User: The target is a bacterial mycothiol-dependent maleylpyruvate isomerase metal-binding domain-containing protein: MLDMFLKLDAKTRIPWFGPPMSAVSFATARLMETWAHGQDVVDALDVDRPGTERLRHVAHIGVLARPFSYQVHNKTVPDAAIRVELVSPAGAFWSWGDDETPNRVYGDALDFCLVVTQRRHLADTDLRIEGAAAEEWMTIAQTFAGPAGSGRQPGQFPKKR

The starting minibinder is: DDLKEELKKLILRFVNNIFERSSFFSESSIEKFKKLVEKVKEFVENGNEEALKKLIEFVESLL

Folding the sequences together gives this model.
């Protein structure tokens, strides 16, 4: 058990196909939940909350939860590879997945984290999505455990420009 | 209006403190957010100046 956690260092770039919750430490799931519920508070009061570099943990669990997202919807996760390329709030580049694939997600890390925690509908973000597998994933993505979330409606939280 | 801006400032400080400064994320911090969401919803639906003052006091109690 302990040795398996040591081998799953966050800096490891291997593809992850196992259950997302067993691969991601309990602390990372707690961080994601804390961030998502914090978003509910600021959204209720129409308060703008800027992203921070700790969002890399939320984005990471969002990527690893892809198989779970399909299971929640009684769907088979596609064998297609997906590349995620994000710009962090401080301007750093974050990426996951093989770069030789037509299925790609690009954009601000904040937008990606909002979608995968279901705090924004995809239409209320500036994410760019290419390929059928990436398009499907972004409609069902879910980082949190339990049944399929209700999500948000398009236009419910329009991105301020 | 001044009270609403004070609330927004307090909320942002609280949310940022929990997310950025906590070394450990606990069930307690998640419950604090859930309670705060419920209080905010009540304010938005039925709020007046008295309710706003109570909400500010509640947020201050969480800091």
């Amino acid at each position: 058990m302990l040795d398996m956690f040591l081998k799953l260092d966050a800096k490891t770039r291997i593809p992850w196909f196992g259950p997302p919750m067993s691969a991601v430490s309990f602390a990372t799931a707690r961080l994601m939940e804390t961030w998502a519920h914090g978003q509910d508070v600021v959204d209720a009061l129409d308060v703008d909350r800027p992203g921070t570099e700790r969002l890399r943990h939320v984005a990471h669990i969002g990527v690893l939860a892809r198989p779970f997202s399909y299971q929640v919807h009684n769907k088979t996760v596609p064998d297609a590879a997906i590349r995620v390329e994000l710009v962090s709030p401080a301007g750093a580049f974050w990426s996951w997945g093989d770069d030789e694939t037509p299925n790609r997600v690009y954009g601000d890390a904040l937008d990606f984290c909002l979608v995968v925690t279901q705090r924004r509908h995809l239409a209320d973000t500036d994410l760019r999505i290419e390929g059928a597998a990436a398009e499907e994933w972004m409609t069902i993505a879910q980082t949190f455990a339990g049944p399929a979330g209700s999500g948000r409606q398009p236009g419910q939280f329009p991105k301020k420009r | 209006d001044d009270l609403k801006e004070e609330l927004k400032k307090l909320i942002l400080r609280f949310v940022n403190n929990i997310f950025e400064r906590s070394s450990f994320f606990s069930e307690s911090s998640i419950e604090k957010f859930k309670k705060l969401v419920e209080k905010v919803k009540e304010f938005v639906e039925n709020g007046n100046e008295e309710a706003l003052k109570k909400l500010i006091e509640f947020v201050e109690s969480l800091l």

Where do they meet?

Advisor: Two binder helices and their connecting loop cover a target helix running from Arg30 to Leu45, the following loop, and Arg54. The structures and binding effects described here all come from computation, not from measurement. Each candidate mutates the running best, initially the starting binder, and is compared with it.

User: What does V15W+F33K do? Binder Val15 touches target Gly38 and Arg49, and binder Phe33 touches target Thr34, His37 and Gly38.

Advisor: Predicted binding is greatly reduced, and no reliable complex emerges. Tryptophan may crowd the helix face, or lysine may bury a charge there.

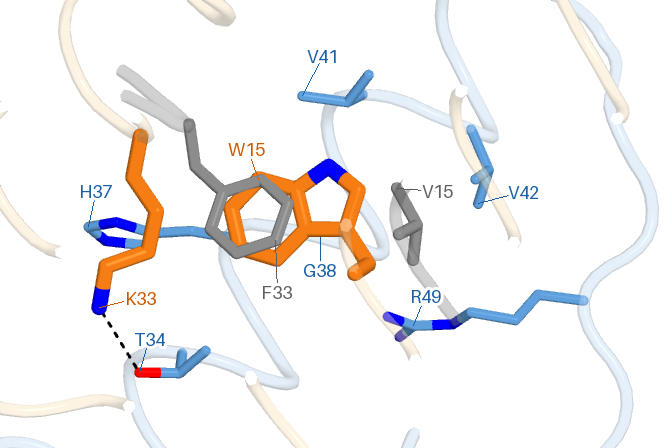
V15W+F33K near target Gly38 and Arg49, with old side chains gray, new ones orange and target residues blue. The close-ups each come from a single predicted structure, whose polar contacts are dashed; a bond that most other predictions lack is treated as absent in the text.

User: And L12N+S22P+F33Q? Besides Phe33, this replaces Leu12, against target Val47 and Arg49, and Ser22, which has a backbone hydrogen bond with target Arg54.

Advisor: It is predicted to bind far worse, with no dependable placement. Two greasy side chains turn polar and proline removes a backbone NH, any of which could be responsible.

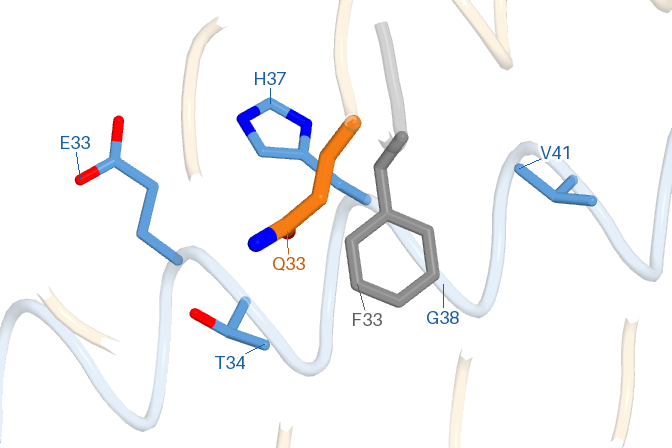
F33Q beside target Thr34, His37 and Gly38.

User: What about F19M? Phe19 rests against target Leu31, Trp35, Arg54 and Leu55, with a backbone hydrogen bond to that arginine.

Advisor: This is predicted to be deleterious, and the binder's position becomes uncertain. Flexible methionine probably cannot fill this patch as a flat, rigid ring does.

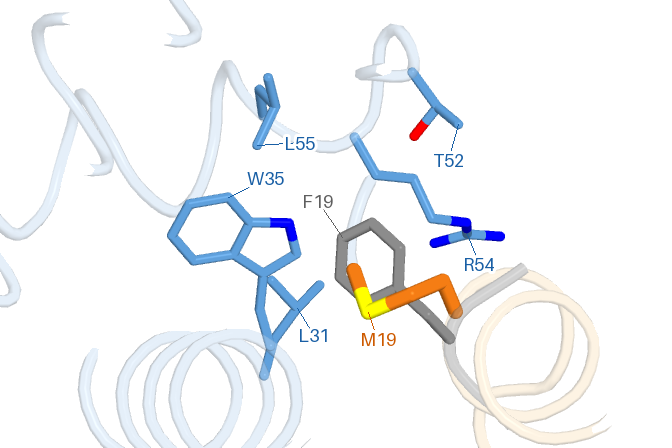
F19M among target Leu31, Trp35 and Arg54.

User: How does E20T fare? Glu20 lies against target Thr52 and Arg54, hydrogen bonding to both, the latter through backbone.

Advisor: Predicted affinity is lower, and the docking is unreliable. Threonine is short, uncharged and less suited to helices, so it may lack the reach or shape needed here.

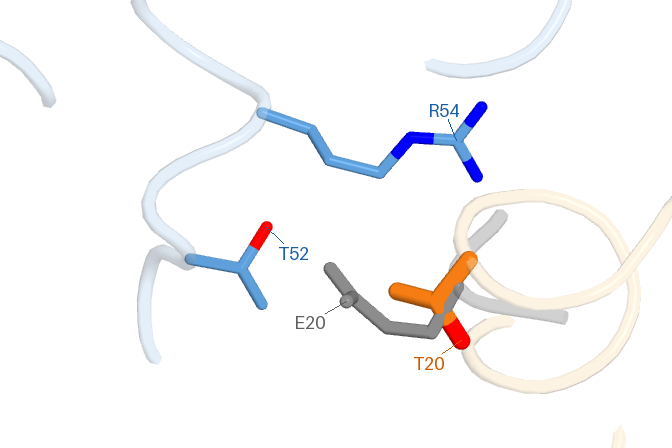
E20T beside target Thr52 and Arg54.

User: What of F19I+S22L, replacing the ring beside target Trp35 and the serine bonded to target Arg54?

Advisor: The model finds it much less likely to bind and cannot place it convincingly. Losing the ring may again matter, though leucine could also disturb the binder's loop.

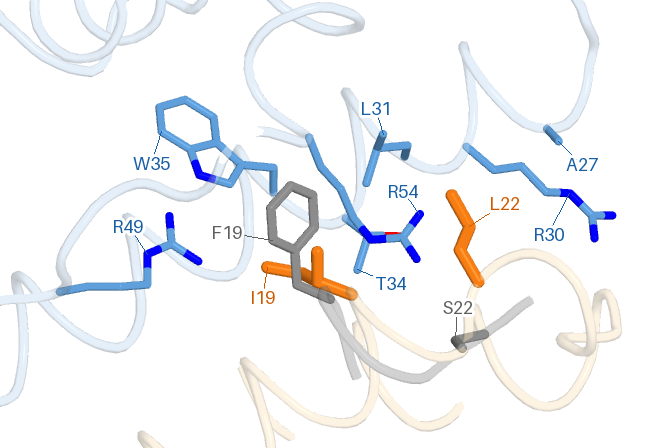
F19I+S22L near target Leu31, Trp35 and Arg54.

User: And F33L, changing the phenylalanine over target Thr34, His37 and Gly38?

Advisor: Predicted binding is greatly improved, making this the running best. Leu33 still meets target Thr34 and His37. Binder Ile18 now reaches target Thr34, and binder Phe25 gains a backbone hydrogen bond with target Arg30. A smaller hydrophobic side chain probably lets the binder settle more snugly.

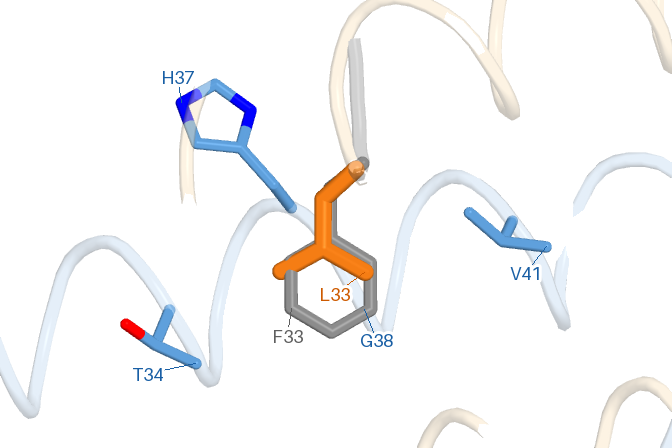
F33L facing target Thr34, His37 and Gly38.

User: What happens with L12F+F19L+I30V? Leu12 contacts target Val47 and Arg49, Phe19 the target's Trp35 patch, and Ile30 target Glu33.

Advisor: The combination is predicted to be strongly deleterious, leaving no trustworthy arrangement. All these replacements are hydrophobic, so shape seems to matter, though no single mutation can be blamed.

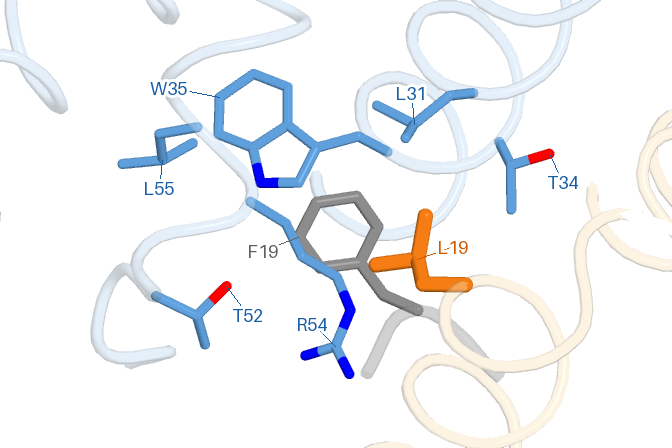
F19L near target Leu31, Trp35 and Arg54.

User: How about E20D+E27D? Glu20 hydrogen bonds to target Thr52, and Glu27 forms a salt bridge with target Arg30.

Advisor: It is predicted to bind worse. Both interactions survive, and Asp20 has a backbone hydrogen bond with target Arg54, but it no longer nestles against either neighbor. Glutamate's extra length may therefore contribute something beyond charge.

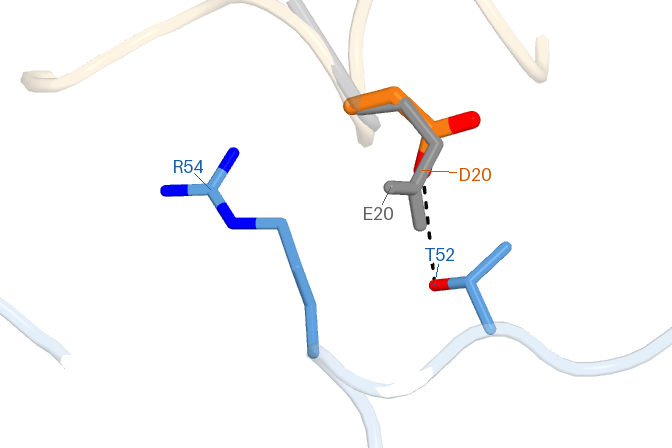
E20D beside target Thr52 and Arg54.

User: And I11A+E45R? Ile11 sits against target Val41 and Leu45, while binder Glu45 has no lasting target contact.

Advisor: Predicted affinity is higher, and both mutations join the running best. Ala11 only grazes those residues, and binder Arg45 stays clear of the target. However, binder Lys8 reaches target Leu45, and binder Lys34 forms a salt bridge with target Glu33. Less bulk may allow closer seating, or arginine may complement the acidic target surface.

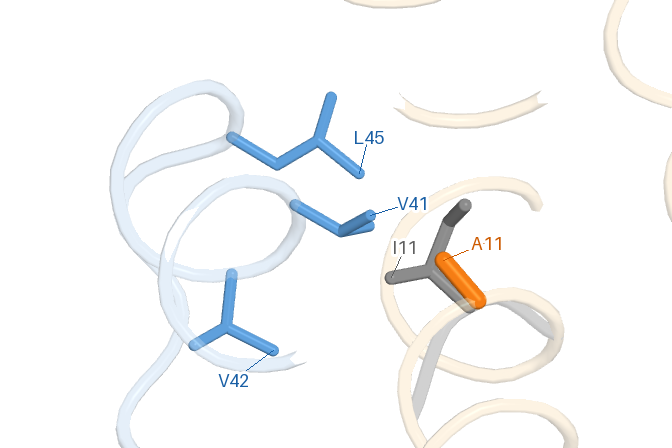
I11A near target Val41, Val42 and Leu45.

User: What does L7I+E20M+L36I do? Leu7 touches target Leu45, Glu20 bonds to target Thr52, and Leu36 touches target Val41.

Advisor: Predicted binding is sharply reduced. The isoleucines keep their partners, but Met20 only leans on target Arg54, without hydrogen bonds. Binder Val15 loses target Arg49, and the Lys34 salt bridge disappears. Lost polar anchoring is a plausible cause, although the isoleucines could also strain their helices.

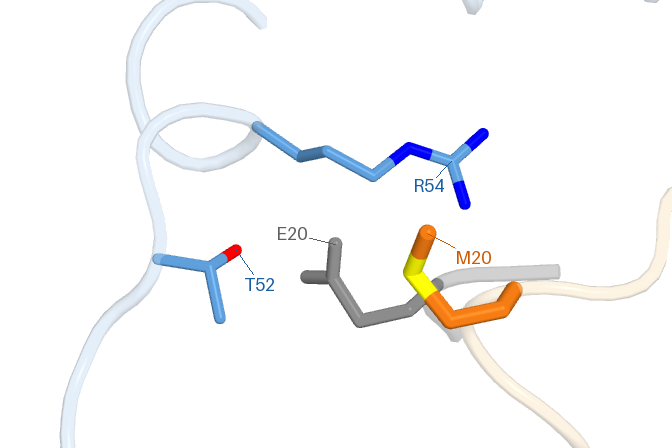
E20M beside target Thr52 and Arg54.

User: What about F25Y? Phe25 covers target Arg30, Leu31 and Thr34 and has a backbone hydrogen bond with that arginine.

Advisor: This is predicted to be about neutral, and it is not kept. Tyr25 covers the same residues and hydrogen bonds to target Arg54, but the backbone bond goes and binder Glu20 fits less closely against target Thr52. Gains and losses may cancel.

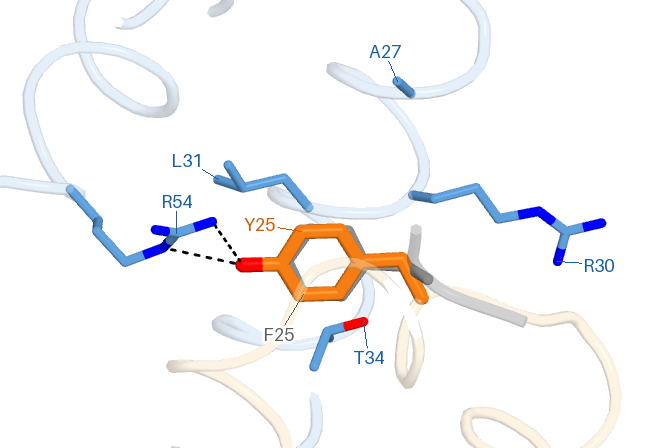
F25Y among target Arg30, Leu31, Thr34 and Arg54.

User: And L33Y, where Leu33 meets target Thr34 and His37?

Advisor: By the model, it is far less likely to bind. Tyr33 also touches target Gly38, but binder Val15 loses target Arg49 and the Lys34 salt bridge breaks. Like the original phenylalanine, a ring here probably props the helices apart.

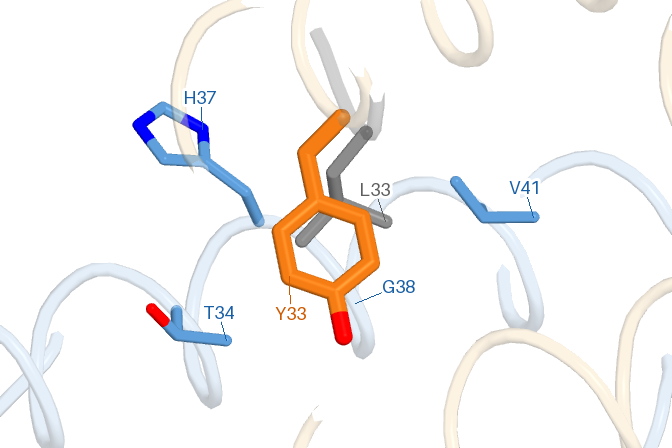
L33Y facing target Thr34, His37 and Gly38.

User: How does I18N+F19Y+I30D fare? The old residues contact target Thr34, the Trp35 patch and Glu33, respectively.

Advisor: Predicted affinity is lower. Tyr19 keeps the ring contacts and adds a hydrogen bond to target Arg54's backbone, but Asn18 and Asp30 merely brush the target. Binder Glu20 loses target Thr52, and binder Phe25 loses its backbone bond. Making the isoleucines polar may be costly, though tyrosine's own effect is unresolved.

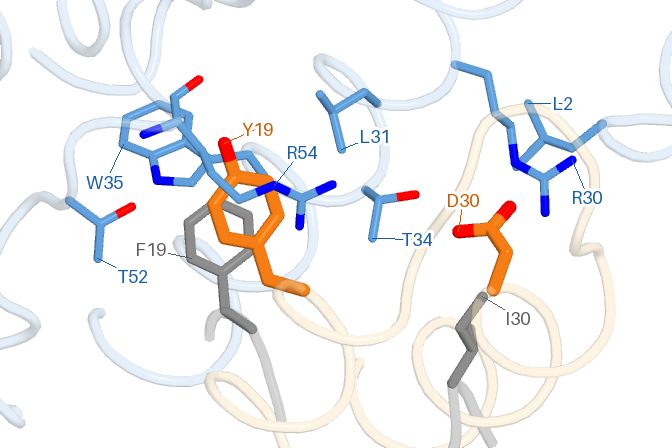
F19Y+I30D near target Arg30, Trp35 and Arg54.

User: What of V44G? Binder Val44 just skims target Ala44.

Advisor: Predicted binding is essentially unchanged, so valine stays. Glycine makes no persistent contact, and the Lys34 salt bridge is lost, suggesting that neither this edge position nor that bridge is crucial.

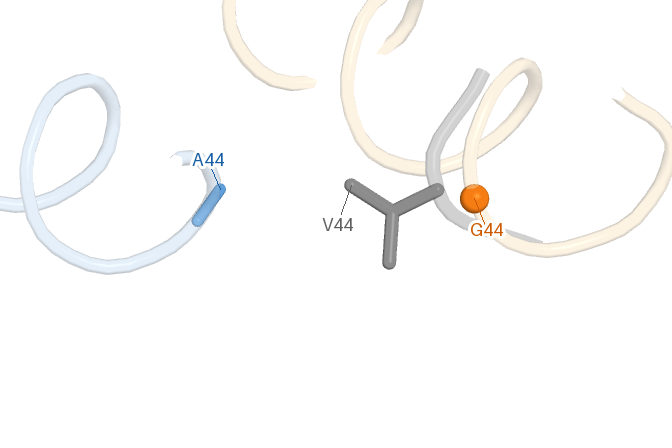
V44G near target Ala44.

User: And N16V+V37A+K41R? Asn16 grazes target Arg49, Val37 contacts target His37, Asp40 and Val41, and Lys41 has no stable partner.

Advisor: The set is predicted to be beneficial and becomes the running best. Val16 still only grazes target Arg49, Ala37 retains target Asp40 and Val41, and Arg41 lightly meets target Asp40 and Ala44. Binder Val15 gains target Val42, although the Lys34 salt bridge goes. Closer seating or added electrostatic attraction could explain it, but the contributions cannot be separated.

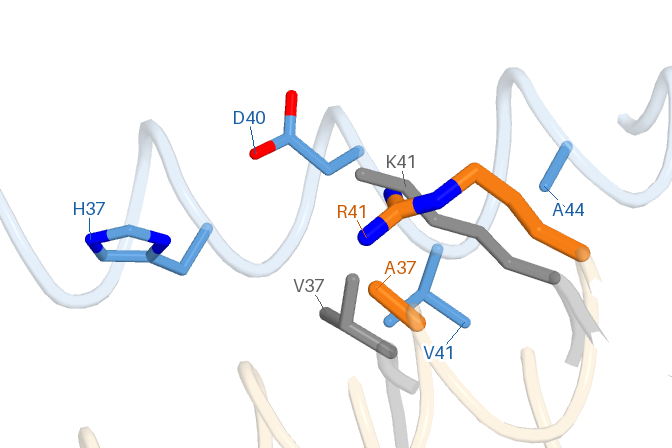
V37A+K41R near target His37, Asp40, Val41 and Ala44.

User: What happens with V15R+I18L+K34M? Val15 now touches target Gly38, Val41, Val42 and Arg49, Ile18 brushes target Thr34, and Lys34 lies along target His37.

Advisor: It is predicted to bind much worse, with no credible complex. One suspect is Arg15, which brings bulk and positive charge to a tight spot beside target Arg49.

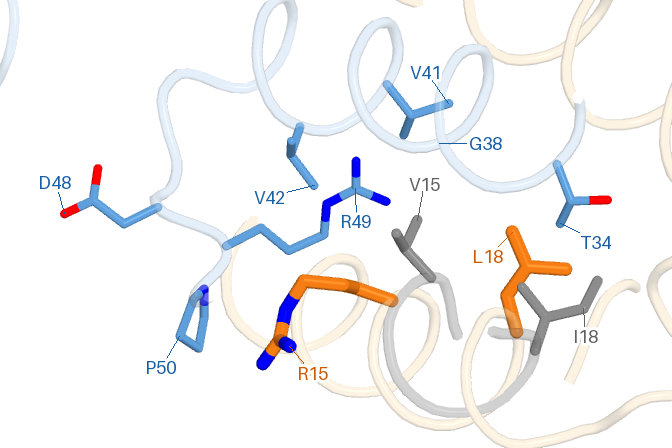
V15R+I18L near target Thr34, Gly38 and Arg49.

User: How about F25T+I30S? Phe25 covers target Arg30, Leu31 and Thr34, and Ile30 touches target Glu33.

Advisor: Predicted binding is reduced. Thr25 loses steady contact, and binder Glu20 draws away from target Arg54. Ser30 hydrogen bonds to target His37, which apparently cannot repay the lost hydrophobic surface.

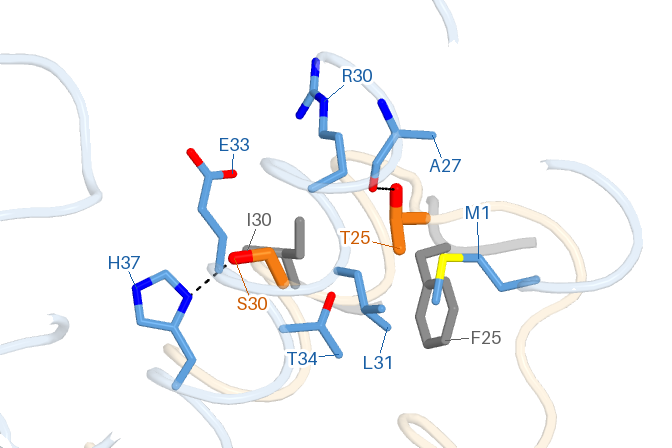
F25T+I30S near target Arg30, Leu31, Glu33 and His37.

User: And V15H+L36V? Val15 occupies the hollow at target Gly38, and Leu36 meets target Val41.

Advisor: Predicted affinity is far lower. Val36 keeps its partner. His15 hydrogen bonds to target Arg49 but gives up target Gly38, Val41 and Val42, while binder Glu20 slips from target Arg54. The hollow probably suits a compact nonpolar residue, though shortening Leu36 may also hurt.

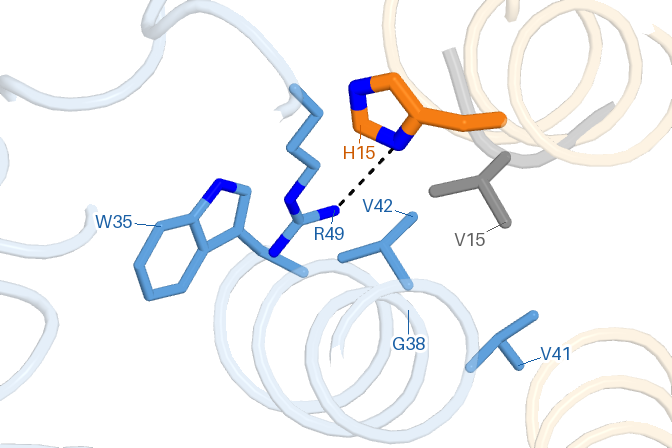
V15H near target Gly38, Val41, Val42 and Arg49.

User: What does L33S+L36Y+V44W do? Leu33 contacts target Thr34, His37 and Gly38, Leu36 target Val41, and Val44 faintly target Ala44.

Advisor: It is predicted to be highly deleterious. Ser33 retains only target His37, Tyr36 stays on target Val41, and Trp44 meets target Leu45 and hydrogen bonds to target Ala44's backbone. Binder Leu12 loses target Val47 and Arg49, and binder Val15 loses target Val41. A central gap plus added bulk may tilt the binder.

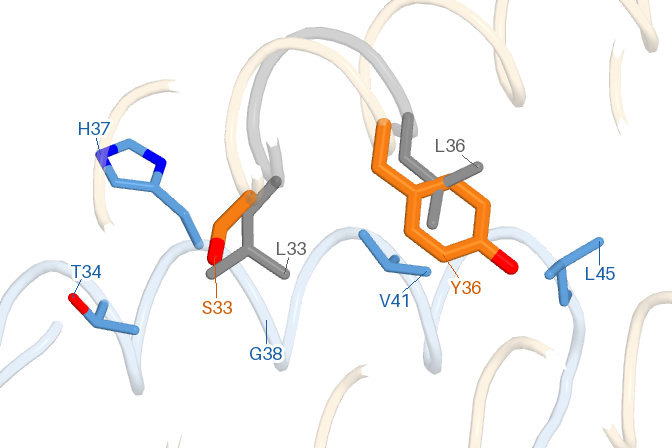
L33S+L36Y near target Thr34, His37 and Val41.

User: Which design is best overall?

Advisor: The one carrying I11A+N16V+F33L+V37A+K41R+E45R, which is predicted to bind far better than the start, with a confidently modelled interface: DDLKEELKKLALRFVVNIFERSSFFSESSIEKLKKLAEKVREFVRNGNEEALKKLIEFVESLL

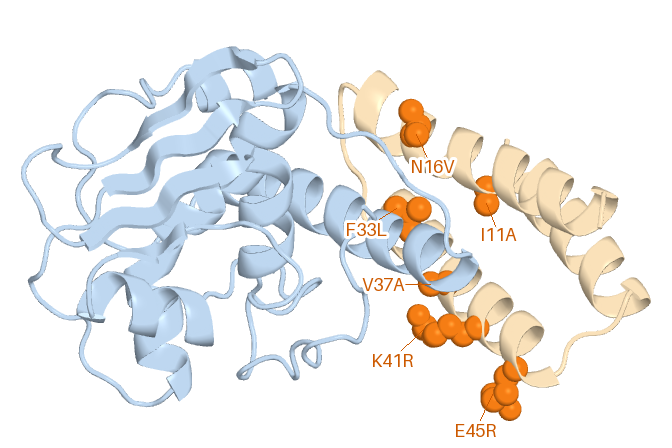
The final complex, with the target pale blue, the binder pale orange and changed side chains as orange spheres.

User: So what does this target want from a binder?

Advisor: The predictions favor modest hydrophobic side chains against the target helix, most clearly leucine at binder position 33, over target Thr34, His37 and Gly38. They also favor keeping binder Val15 beside target Gly38, with binder Leu7, Leu12, Leu36 and Val40 covering the stretch from target Val41 to Arg49, though evidence for these is less direct. Alanines at binder 11 and 37 and arginines at 41 and 45 are supported only in combinations.

Rings suit the other end: binder Phe19 against target Leu31 and Trp35, and phenylalanine or tyrosine at binder 25. Polar anchors come from binder Glu20 with target Thr52, binder Glu27 with target Arg30, and backbone bonds with target Arg54.

The predictions argue against aromatic rings at binder 33, bulky or polar residues at 15, removing the rings at 19 and 25, replacing Glu20, and trading close hydrophobic fit for an extra hydrogen bond.